Student: The target is a DUF2493 domain-containing protein from Clostridia.

Target sequence: MRLAVIGSRRLYVRDLGPYLPDNVTEIVSGGAKGIDGCAGEYARRNGIPLTEFLPDYRRYGKGAPFKRDLQIIDYADELLAFWDGHSRGTDFVIRQARLKKKKITVIRMDATP

Starting binder: QSLVQRLLQFTREVLSGSYAKDAQYQALSQIQEEFAEEGPNDPELAELFEELYAFLMAILDDDDDDDDEEGDEELRRLYRRMRRFA

Here is the predicted structure of the unmutated complex.
């Protein structure tokens, strides 16, 4: 199953293993820092295929990150989101995944003050 | 009023610069939710709607580029393309 791992840029998770569902055959991420970077490291260390969707600013301008997120949601079978409760970018992904009836697991993590 | 016309009206309000960003974030999100449920069968319109929606979300999420003439010009181009479907 293709698992998208997304999250707030301010969050970091040392090991994604405990959070992953069974039968992950591909990890999908946005190629950014924070949680996206954690996903890439995990995939590399565990020999899991990684697909990254990068923003296409030339085609979509300022909207590129949000358009990239919609592409991720369409491509993935399931999503795992790490959310600080405040990030509008992560909130956008959670709302769109639910509207598209994609299974999404949301891990709430408080950012350090 | 159609979803296309509602999105076009929202876009005009953003271009005018007279809006409260938090309230408009919620209004824009509601337009998208309705589009996801009853969106058109026309693939070209659906793609353009997503492009305009994504651009508007970026503007509402951004705190520091309210005087960006290039951003406003790109938004006007998207608006004109969408208006052809109204």
């Amino acid at each position: 199953m293709r698992l998208a791992v997304i999250g707030s840029r301010r969050l970091y998770v040392r090991d994604l293993g405990p959070y992953l569902p069974d039968n992950v055959t591909e990890i999908v991420s946005g190629g950014a820092k924070g949680i996206d970077g954690c996903a890439g490291e995990y995939a590399r260390r565990n020999g899991i295929p990684l697909t990254e969707f990068l923003p296409d600013y030339r085609r979509y301008g300022k909207g590129a990150p949000f358009k990239r997120d919609l592409q991720i949601i369409d491509y993935a079978d399931e999503l795992l989101a790490f959310w600080d409760g405040h990030s509008r970018g992560t909130d956008f992904v959670i709302r769109q995944a639910r509207l598209k009836k994609k299974k999404i697991t949301v891990i709430r993590m408080d950012a350090t003050p | 009023q159609s979803l296309v016309q509602r999105l076009l009206q929202f876009t005009r309000e953003v271009l005018s610069g007279s809006y409260a960003k938090d309230a408009q974030y919620q209004a824009l999100s509601q337009i998208q939710e309705e589009f996801a449920e009853e969106g058109p069968n026309d693939p070209e319109l659906a793609e353009l709607f997503e492009e305009l929606y994504a651009f508007l979300m970026a503007i509402l999420d951004d705190d520091d580029d309210d005087d960006d003439e290039e951003g406003d010009e790109e938004l006007r181009r998207l608006y004109r393309r969408m208006r052809r479907f109204a």

Tutor: Every structure and every effect on binding here is a computed prediction, not a measurement.

Student: The first design is S29F/A36V, in binder helix 2. S29 only grazes target R95, and A36 has no steady contact. What happens?

Tutor: The pair is predicted to strengthen binding, so this design becomes the parent for further edits. F29 rests against target R95, and V36 against target L99. Larger hydrophobic side chains probably bridge the gap better, though neither edit can take sole credit.

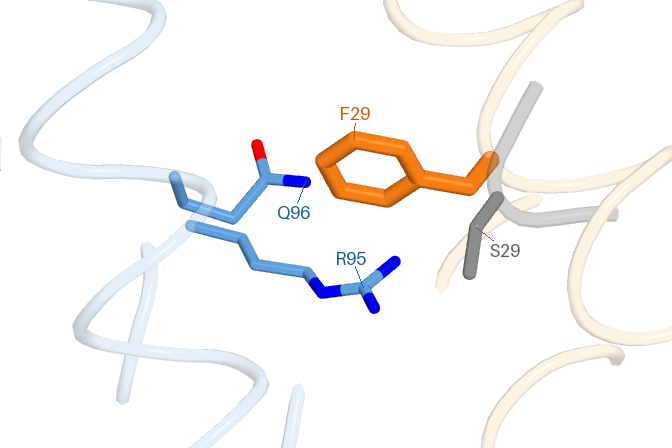
S29F beside target R95 and Q96, with the old side chain gray, the new one orange and target residues blue. Each close-up shows one of several predicted models, with close polar atoms joined by dashes; a bond that most other predictions lack is treated as absent in the text.

Student: What about F55Y/M57N in helix 3? F55 lies against target G61 and K62, and M57 against target F66 and F92.

Tutor: It is predicted to be tolerated, without gain, so the parent stays. Y55 still touches target K62, N57 keeps both aromatic partners, and binder F29 reaches target L99. Similar packing may explain why the added polarity matters little.

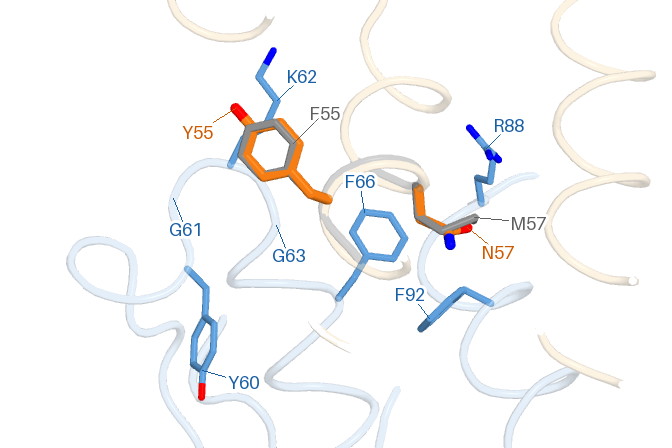
F55Y/M57N near target G61, K62, F66 and F92.

Student: Binder Y25, in helix 2, hydrogen-bonds to target D91. How does Y25R fare?

Tutor: It is predicted to improve binding and is carried forward. R25 forms a salt bridge with D91, which probably outweighs sitting near the target's positive R95. Elsewhere, binder Y53 gains packing against target L70 and Q96, while binder V36 leaves target L99.

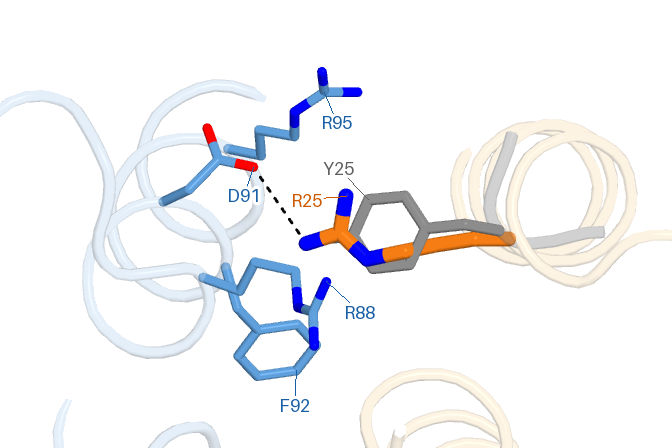
Y25R among target R88, D91, F92 and R95.

Student: Next is E51Q/D62E. E51 in helix 3 leans on target Y60, and loop residue D62 forms a salt bridge with target K62.

Tutor: This is predicted to be severely damaging, and the parent is unchanged. The binder has no reliable placement on the target, so contacts cannot explain why such conservative edits cost so much.

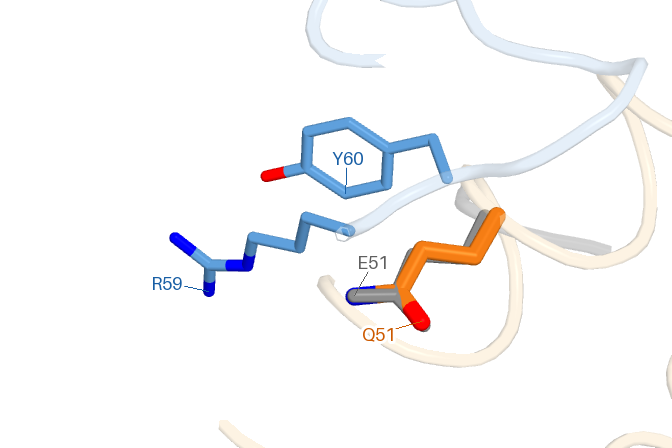
E51Q overlaid on the parent's pose, near target R59 and Y60.

Student: And A54V? That helix 3 alanine sits against target F66 and K67.

Tutor: The edit is predicted to be neutral and is not kept. V54 adds contact with target G63, and binder V36 regains target L99. However, binder Y53 loses its packing with target L70 and Q96, and binder D62 its bridge to target K62. The gains and losses may cancel.

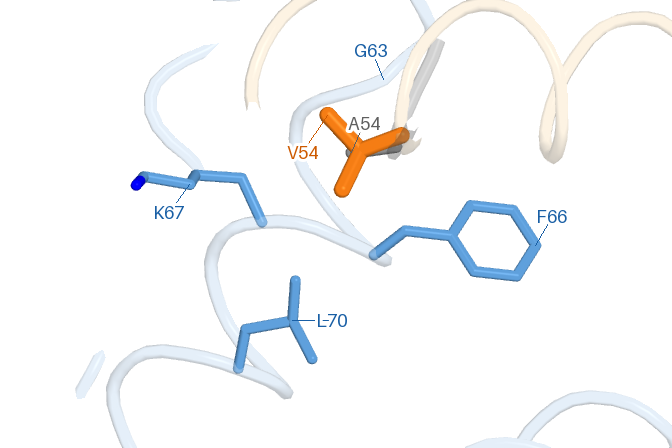
A54V beside target G63, F66, K67 and L70.

Student: E50 in helix 3 forms salt bridges with target K67 and K100 and touches target L70. What does E50T do?

Tutor: It is predicted to weaken binding greatly, so E50 stays. No trustworthy complex emerges. Threonine is short, uncharged and less suited to a helix, so it plausibly cannot replace a glutamate reaching toward lysines.

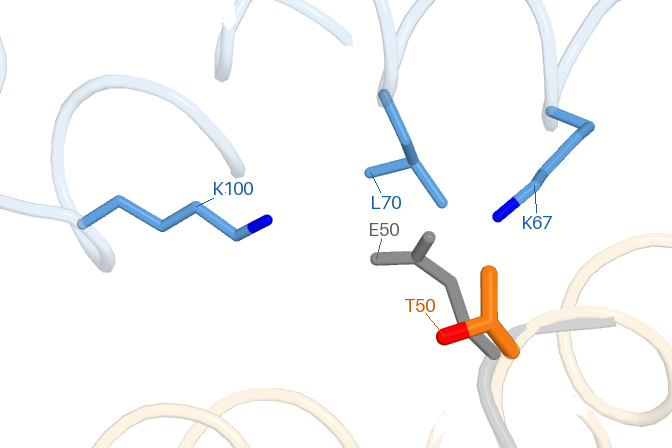
E50T overlaid on the parent's pose, with target K67, L70 and K100.

Student: How about E51Q/F55N, where E51 touches target Y60 and F55 touches target K62?

Tutor: The pair is predicted to impair binding sharply and is dropped. Its position on the target is uncertain. E51Q now appears in two badly affected designs, which makes it suspect, but losing the ring at 55 could also contribute.

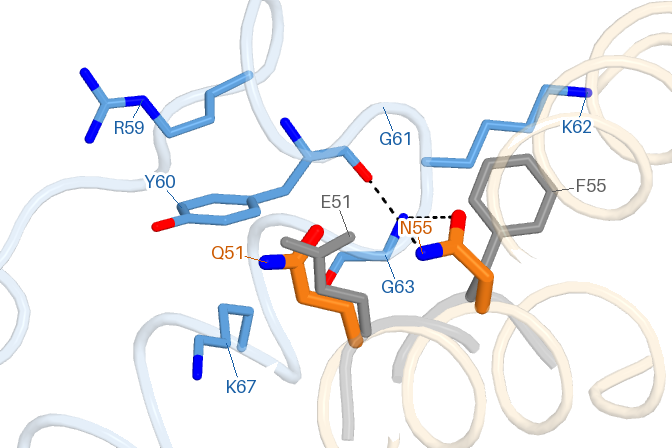
E51Q/F55N near target R59, Y60, G61 and K62.

Student: Then comes E33R/D63K. E33 in helix 2 rests on target L99, and loop residue D63 pairs with target R88.

Tutor: These edits are predicted to be highly damaging, and neither is kept. There is no dependable structure to inspect. Both turn acids into bases, which probably suits a surface rich in lysine and arginine poorly.

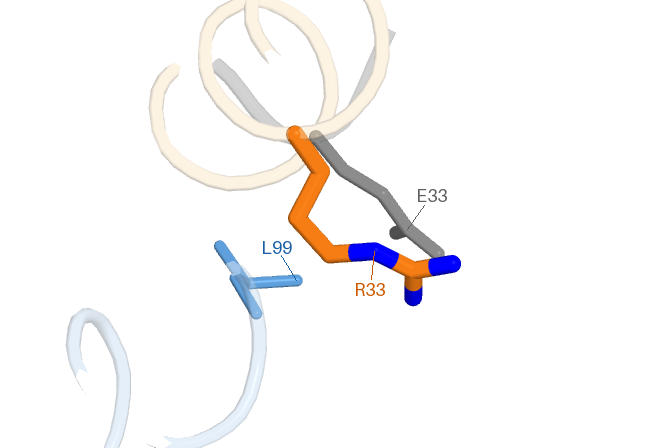
E33R overlaid on the parent's pose, beside target L99.

Student: What of Q32L/A54D? Q32 in helix 2 hydrogen-bonds to target Q96, while A54 meets target F66 and K67.

Tutor: It is predicted to weaken binding drastically, and the parent stands. The binder finds no convincing placement. Leucine's side chain cannot make that hydrogen bond, and aspartate may bury a charge against F66. Either could be responsible.

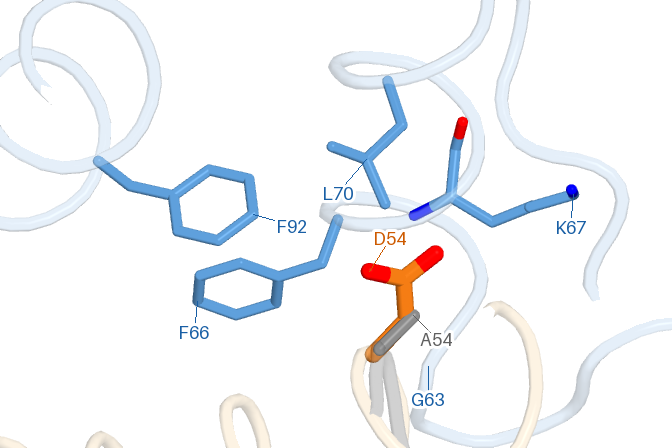
A54D overlaid on the parent's pose, near target G63, F66 and K67.

Student: A58 in helix 3 nestles against target K62 and F66. What happens with A58Y?

Tutor: This edit alone is predicted to impair binding severely, so alanine remains. The resulting complex is too uncertain to give contacts. Most likely the helix lies so close to the target here that a tyrosine ring has no room.

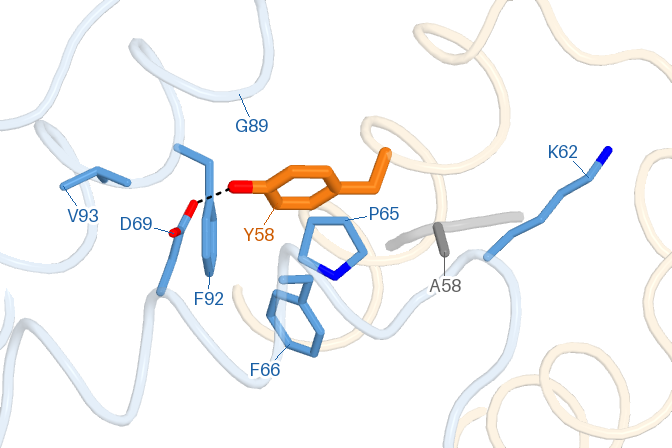
A58Y among target K62, P65, F66 and F92.

Student: Next is Q32N/E51M. Q32 hydrogen-bonds to target Q96, and E51 lies against target Y60.

Tutor: The combination is predicted to be advantageous and becomes the parent. N32 keeps the hydrogen bond, and M51 the contact with Y60. Binder V36 and F55 gain contact with target L99 and G61 respectively, while binder R25 nears the like-charged target R88. Methionine may suit an aromatic neighbor better than glutamate or glutamine does, but the shorter amide at 32 could matter too.

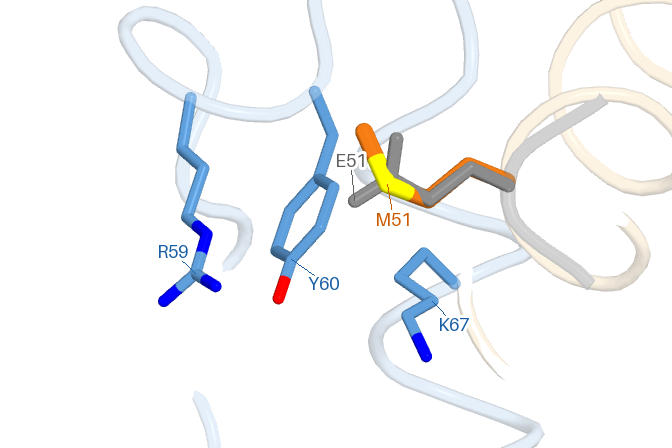
E51M beside target R59, Y60 and K67.

Student: And D61E/E74R? D61 in helix 3 touches target F66 and R88, holding R88 by a salt bridge and a backbone hydrogen bond. E74 in helix 4 just brushes target G61 and K62.

Tutor: This design is predicted to weaken binding and is set aside. E61 keeps the same interactions, and R74 settles against target G61. But binder R25 loses its bridge to target D91, binder F29 leaves target F92, and binder Y53 leaves target L70. The longer side chains may nudge the binder out of register.

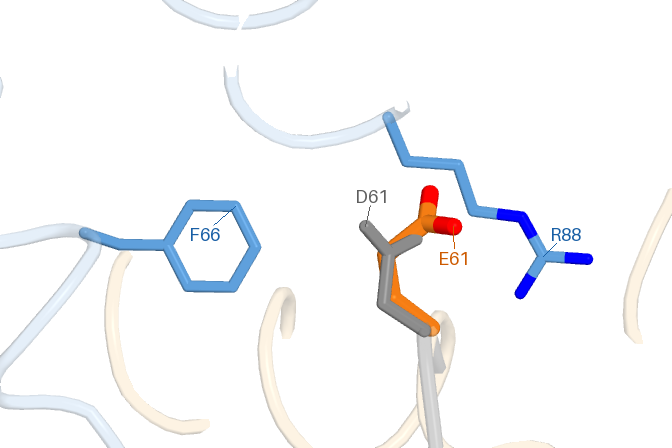
D61E next to target F66 and R88.

Student: What about V36L/E47F? V36 touches target L99, and E47 in helix 3 forms a salt bridge with target K67.

Tutor: It is predicted to be damaging, so the parent remains. L36 touches target L99 and K100, F47 meets target Y60, and contacts appear elsewhere with target R95, K62 and R88. However, the bridge from 47 disappears, as do binder E50's bridge to target K100 and binder F55's contact with target G61. Extra packing perhaps cannot repay the loss of an acid facing this basic surface.

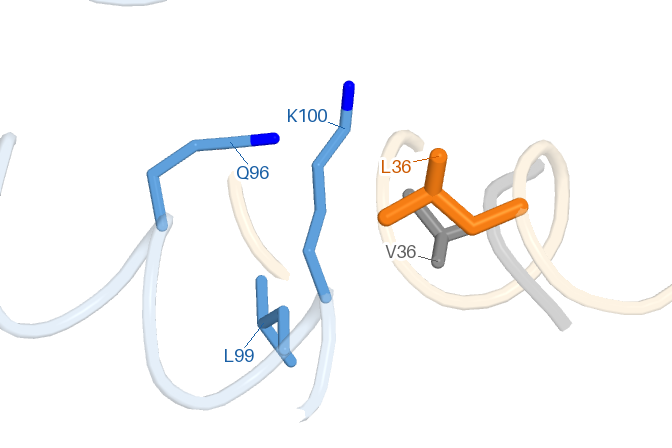
V36L near target Q96, L99 and K100.

Student: Now R25A/D62E. R25 lies against target R88 and bridges to target D91, while D62 pairs with target K62.

Tutor: Together they are predicted to impair binding greatly and are discarded. A25 hardly reaches R88, and E62 has no stable partner. Binder E50 also loses target K100, and binder Y53 loses target L70 and its hydrogen bond to target Q96. Removing the arginine is a plausible cause, but D62E also features in an earlier steep decline.

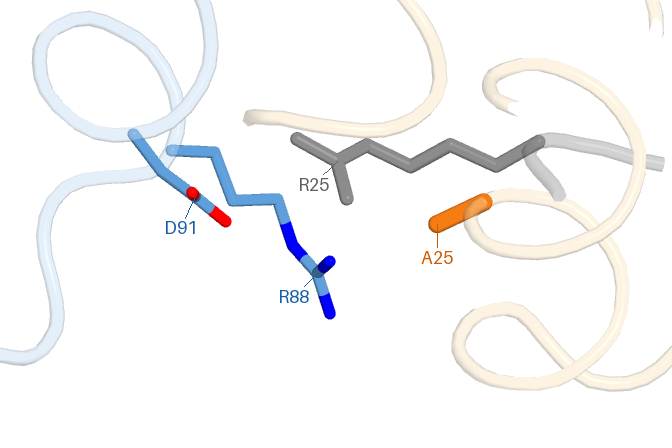
R25A with target R88 and D91.

Student: What does A54V do in the present parent, where A54 touches target G63, F66 and K67?

Tutor: Here it is predicted to strengthen binding, and it is kept. V54 has the same neighbors. Binder Q26 gains a hydrogen bond to target R95, and binder E47 switches from target K67 to R59, while binder E50 and Y53 lose target K100 and L70 respectively. Valine may fill the space more snugly. Since it was neutral before Q32N/E51M, its value seems to depend on its surroundings.

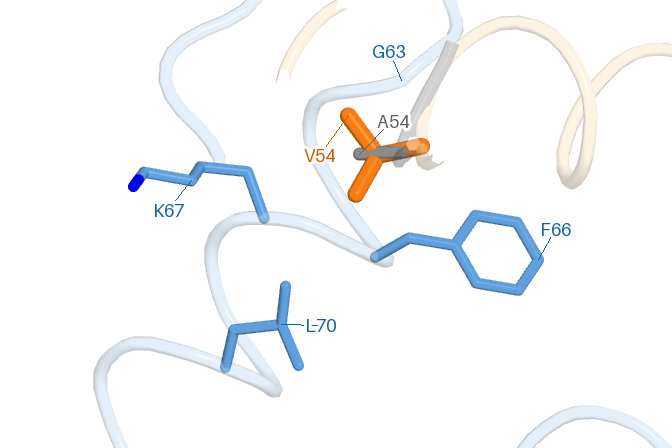
A54V among target G63, F66, K67 and L70.

Student: How does Y53F/F55L fare? Y53 in helix 3 touches target F92 and Q96, hydrogen-bonding to the latter, and F55 rests on target K62.

Tutor: It is predicted to be tolerated but no better, leaving the parent in place. F53 keeps its packing without the hydrogen bond, and L55 still meets K62. Nonpolar contact seems to matter more than the hydroxyl at 53 or the ring at 55.

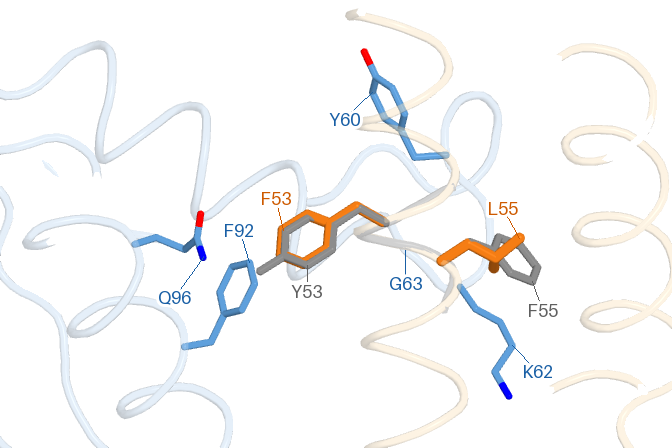
Y53F/F55L near target K62, F92 and Q96.

Student: Q26 in helix 2 hydrogen-bonds to target R95. What about Q26E?

Tutor: It is predicted to leave binding about the same and is not adopted. E26 makes a salt bridge with R95. The attraction may be offset by the cost of drawing a charged group away from water.

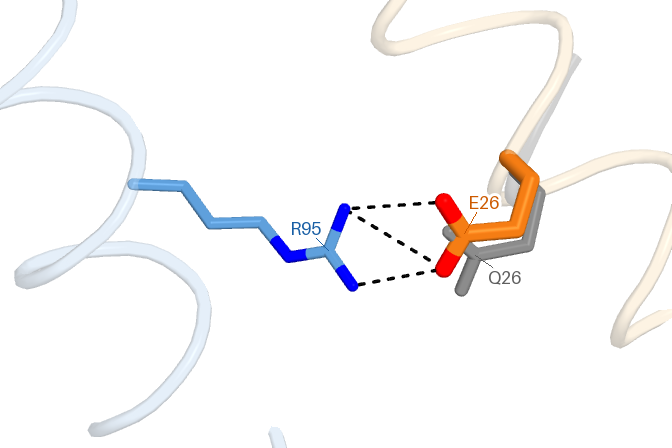
Q26E beside target R95.

Student: And M51Y/M57Y? M51 lies on target Y60, and M57 on target F66 and F92.

Tutor: The pair is predicted to impair binding, so both methionines stay. The tyrosines keep those partners, Y51 adds a hydrogen bond to the backbone of target R59, and binder F29 reaches target L99. Yet binder R25 loses its bridge to target D91 and its hydrogen bond to the backbone of target R88. Rigid rings may shift the binder where flexible methionines adapt.

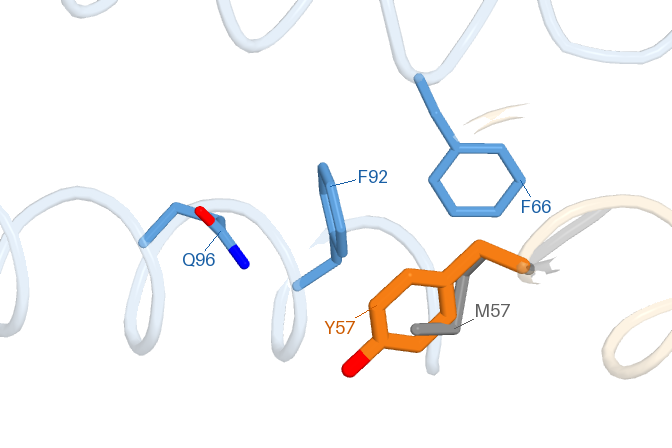
M57Y with target F66, F92 and Q96.

Student: What happens with V54A/F55Y? V54 touches target G63, F66 and K67, and F55 touches target K62.

Tutor: This is predicted to weaken binding and is not carried forward. A54 keeps the same neighbors, Y55 adds target G61, and binder E47 swings from target R59 back to K67. The smaller side chain at 54 is the likelier cause, since that edit undoes a gain seen with valine alone, though Y55 may contribute.

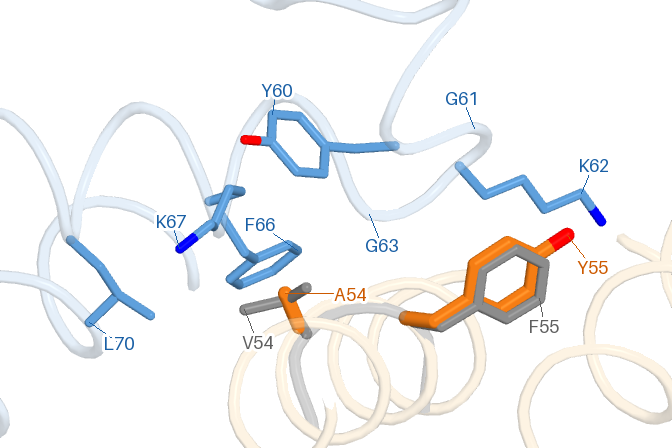
V54A/F55Y near target G61, K62, G63, F66 and K67.

Student: Which design comes out best overall?

Tutor: The one carrying Y25R/S29F/Q32N/A36V/E51M/A54V. It is predicted to bind far better than the starting binder, with a confidently modelled interface.

Its sequence is: QSLVQRLLQFTREVLSGSYAKDAQRQALFQINEEFVEEGPNDPELAELFEMLYVFLMAILDDDDDDDDEEGDEELRRLYRRMRRFA

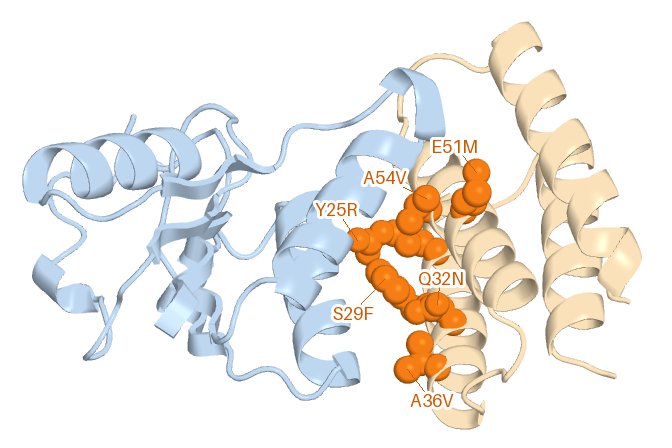
The whole final complex, with the target pale blue, the binder pale orange and side chains that differ from the start as orange spheres.

Student: So what does this target want from a binder?

Tutor: The predictions favor hydrophobic packing from helices 2 and 3, bordered by acids. On helix 3, that means valine at 54 and a small alanine at 58 against target F66, methionine at 57 against target F66 and F92, and an aromatic ring at 53 against target F92. Methionine at 51 suits target Y60, and phenylalanine or leucine at 55 suits target K62.

On helix 2, they favor arginine at 25 to pair with target D91. The best design also has phenylalanine at 29 against target F92 and R95, an amide at 32 for target Q96, and valine at 36 on target L99, although those edits, like the one at 51, arrive in pairs.

Around this core, binder E47 and E50 meet target R59 and K67 respectively, binder D61 and D63 meet target R88, and binder D62 and D68 meet target K62. Among these acids, the evidence is clearest for E50.

The predictions argue against bulk at 58 and threonine at 50. Less certainly, because the edits are paired, they disfavor charge at 54, glutamine at 51, tyrosines at both 51 and 57, longer acids at 61 or 62, removing the charge at 25 or 47, and turning the binder's acids into bases.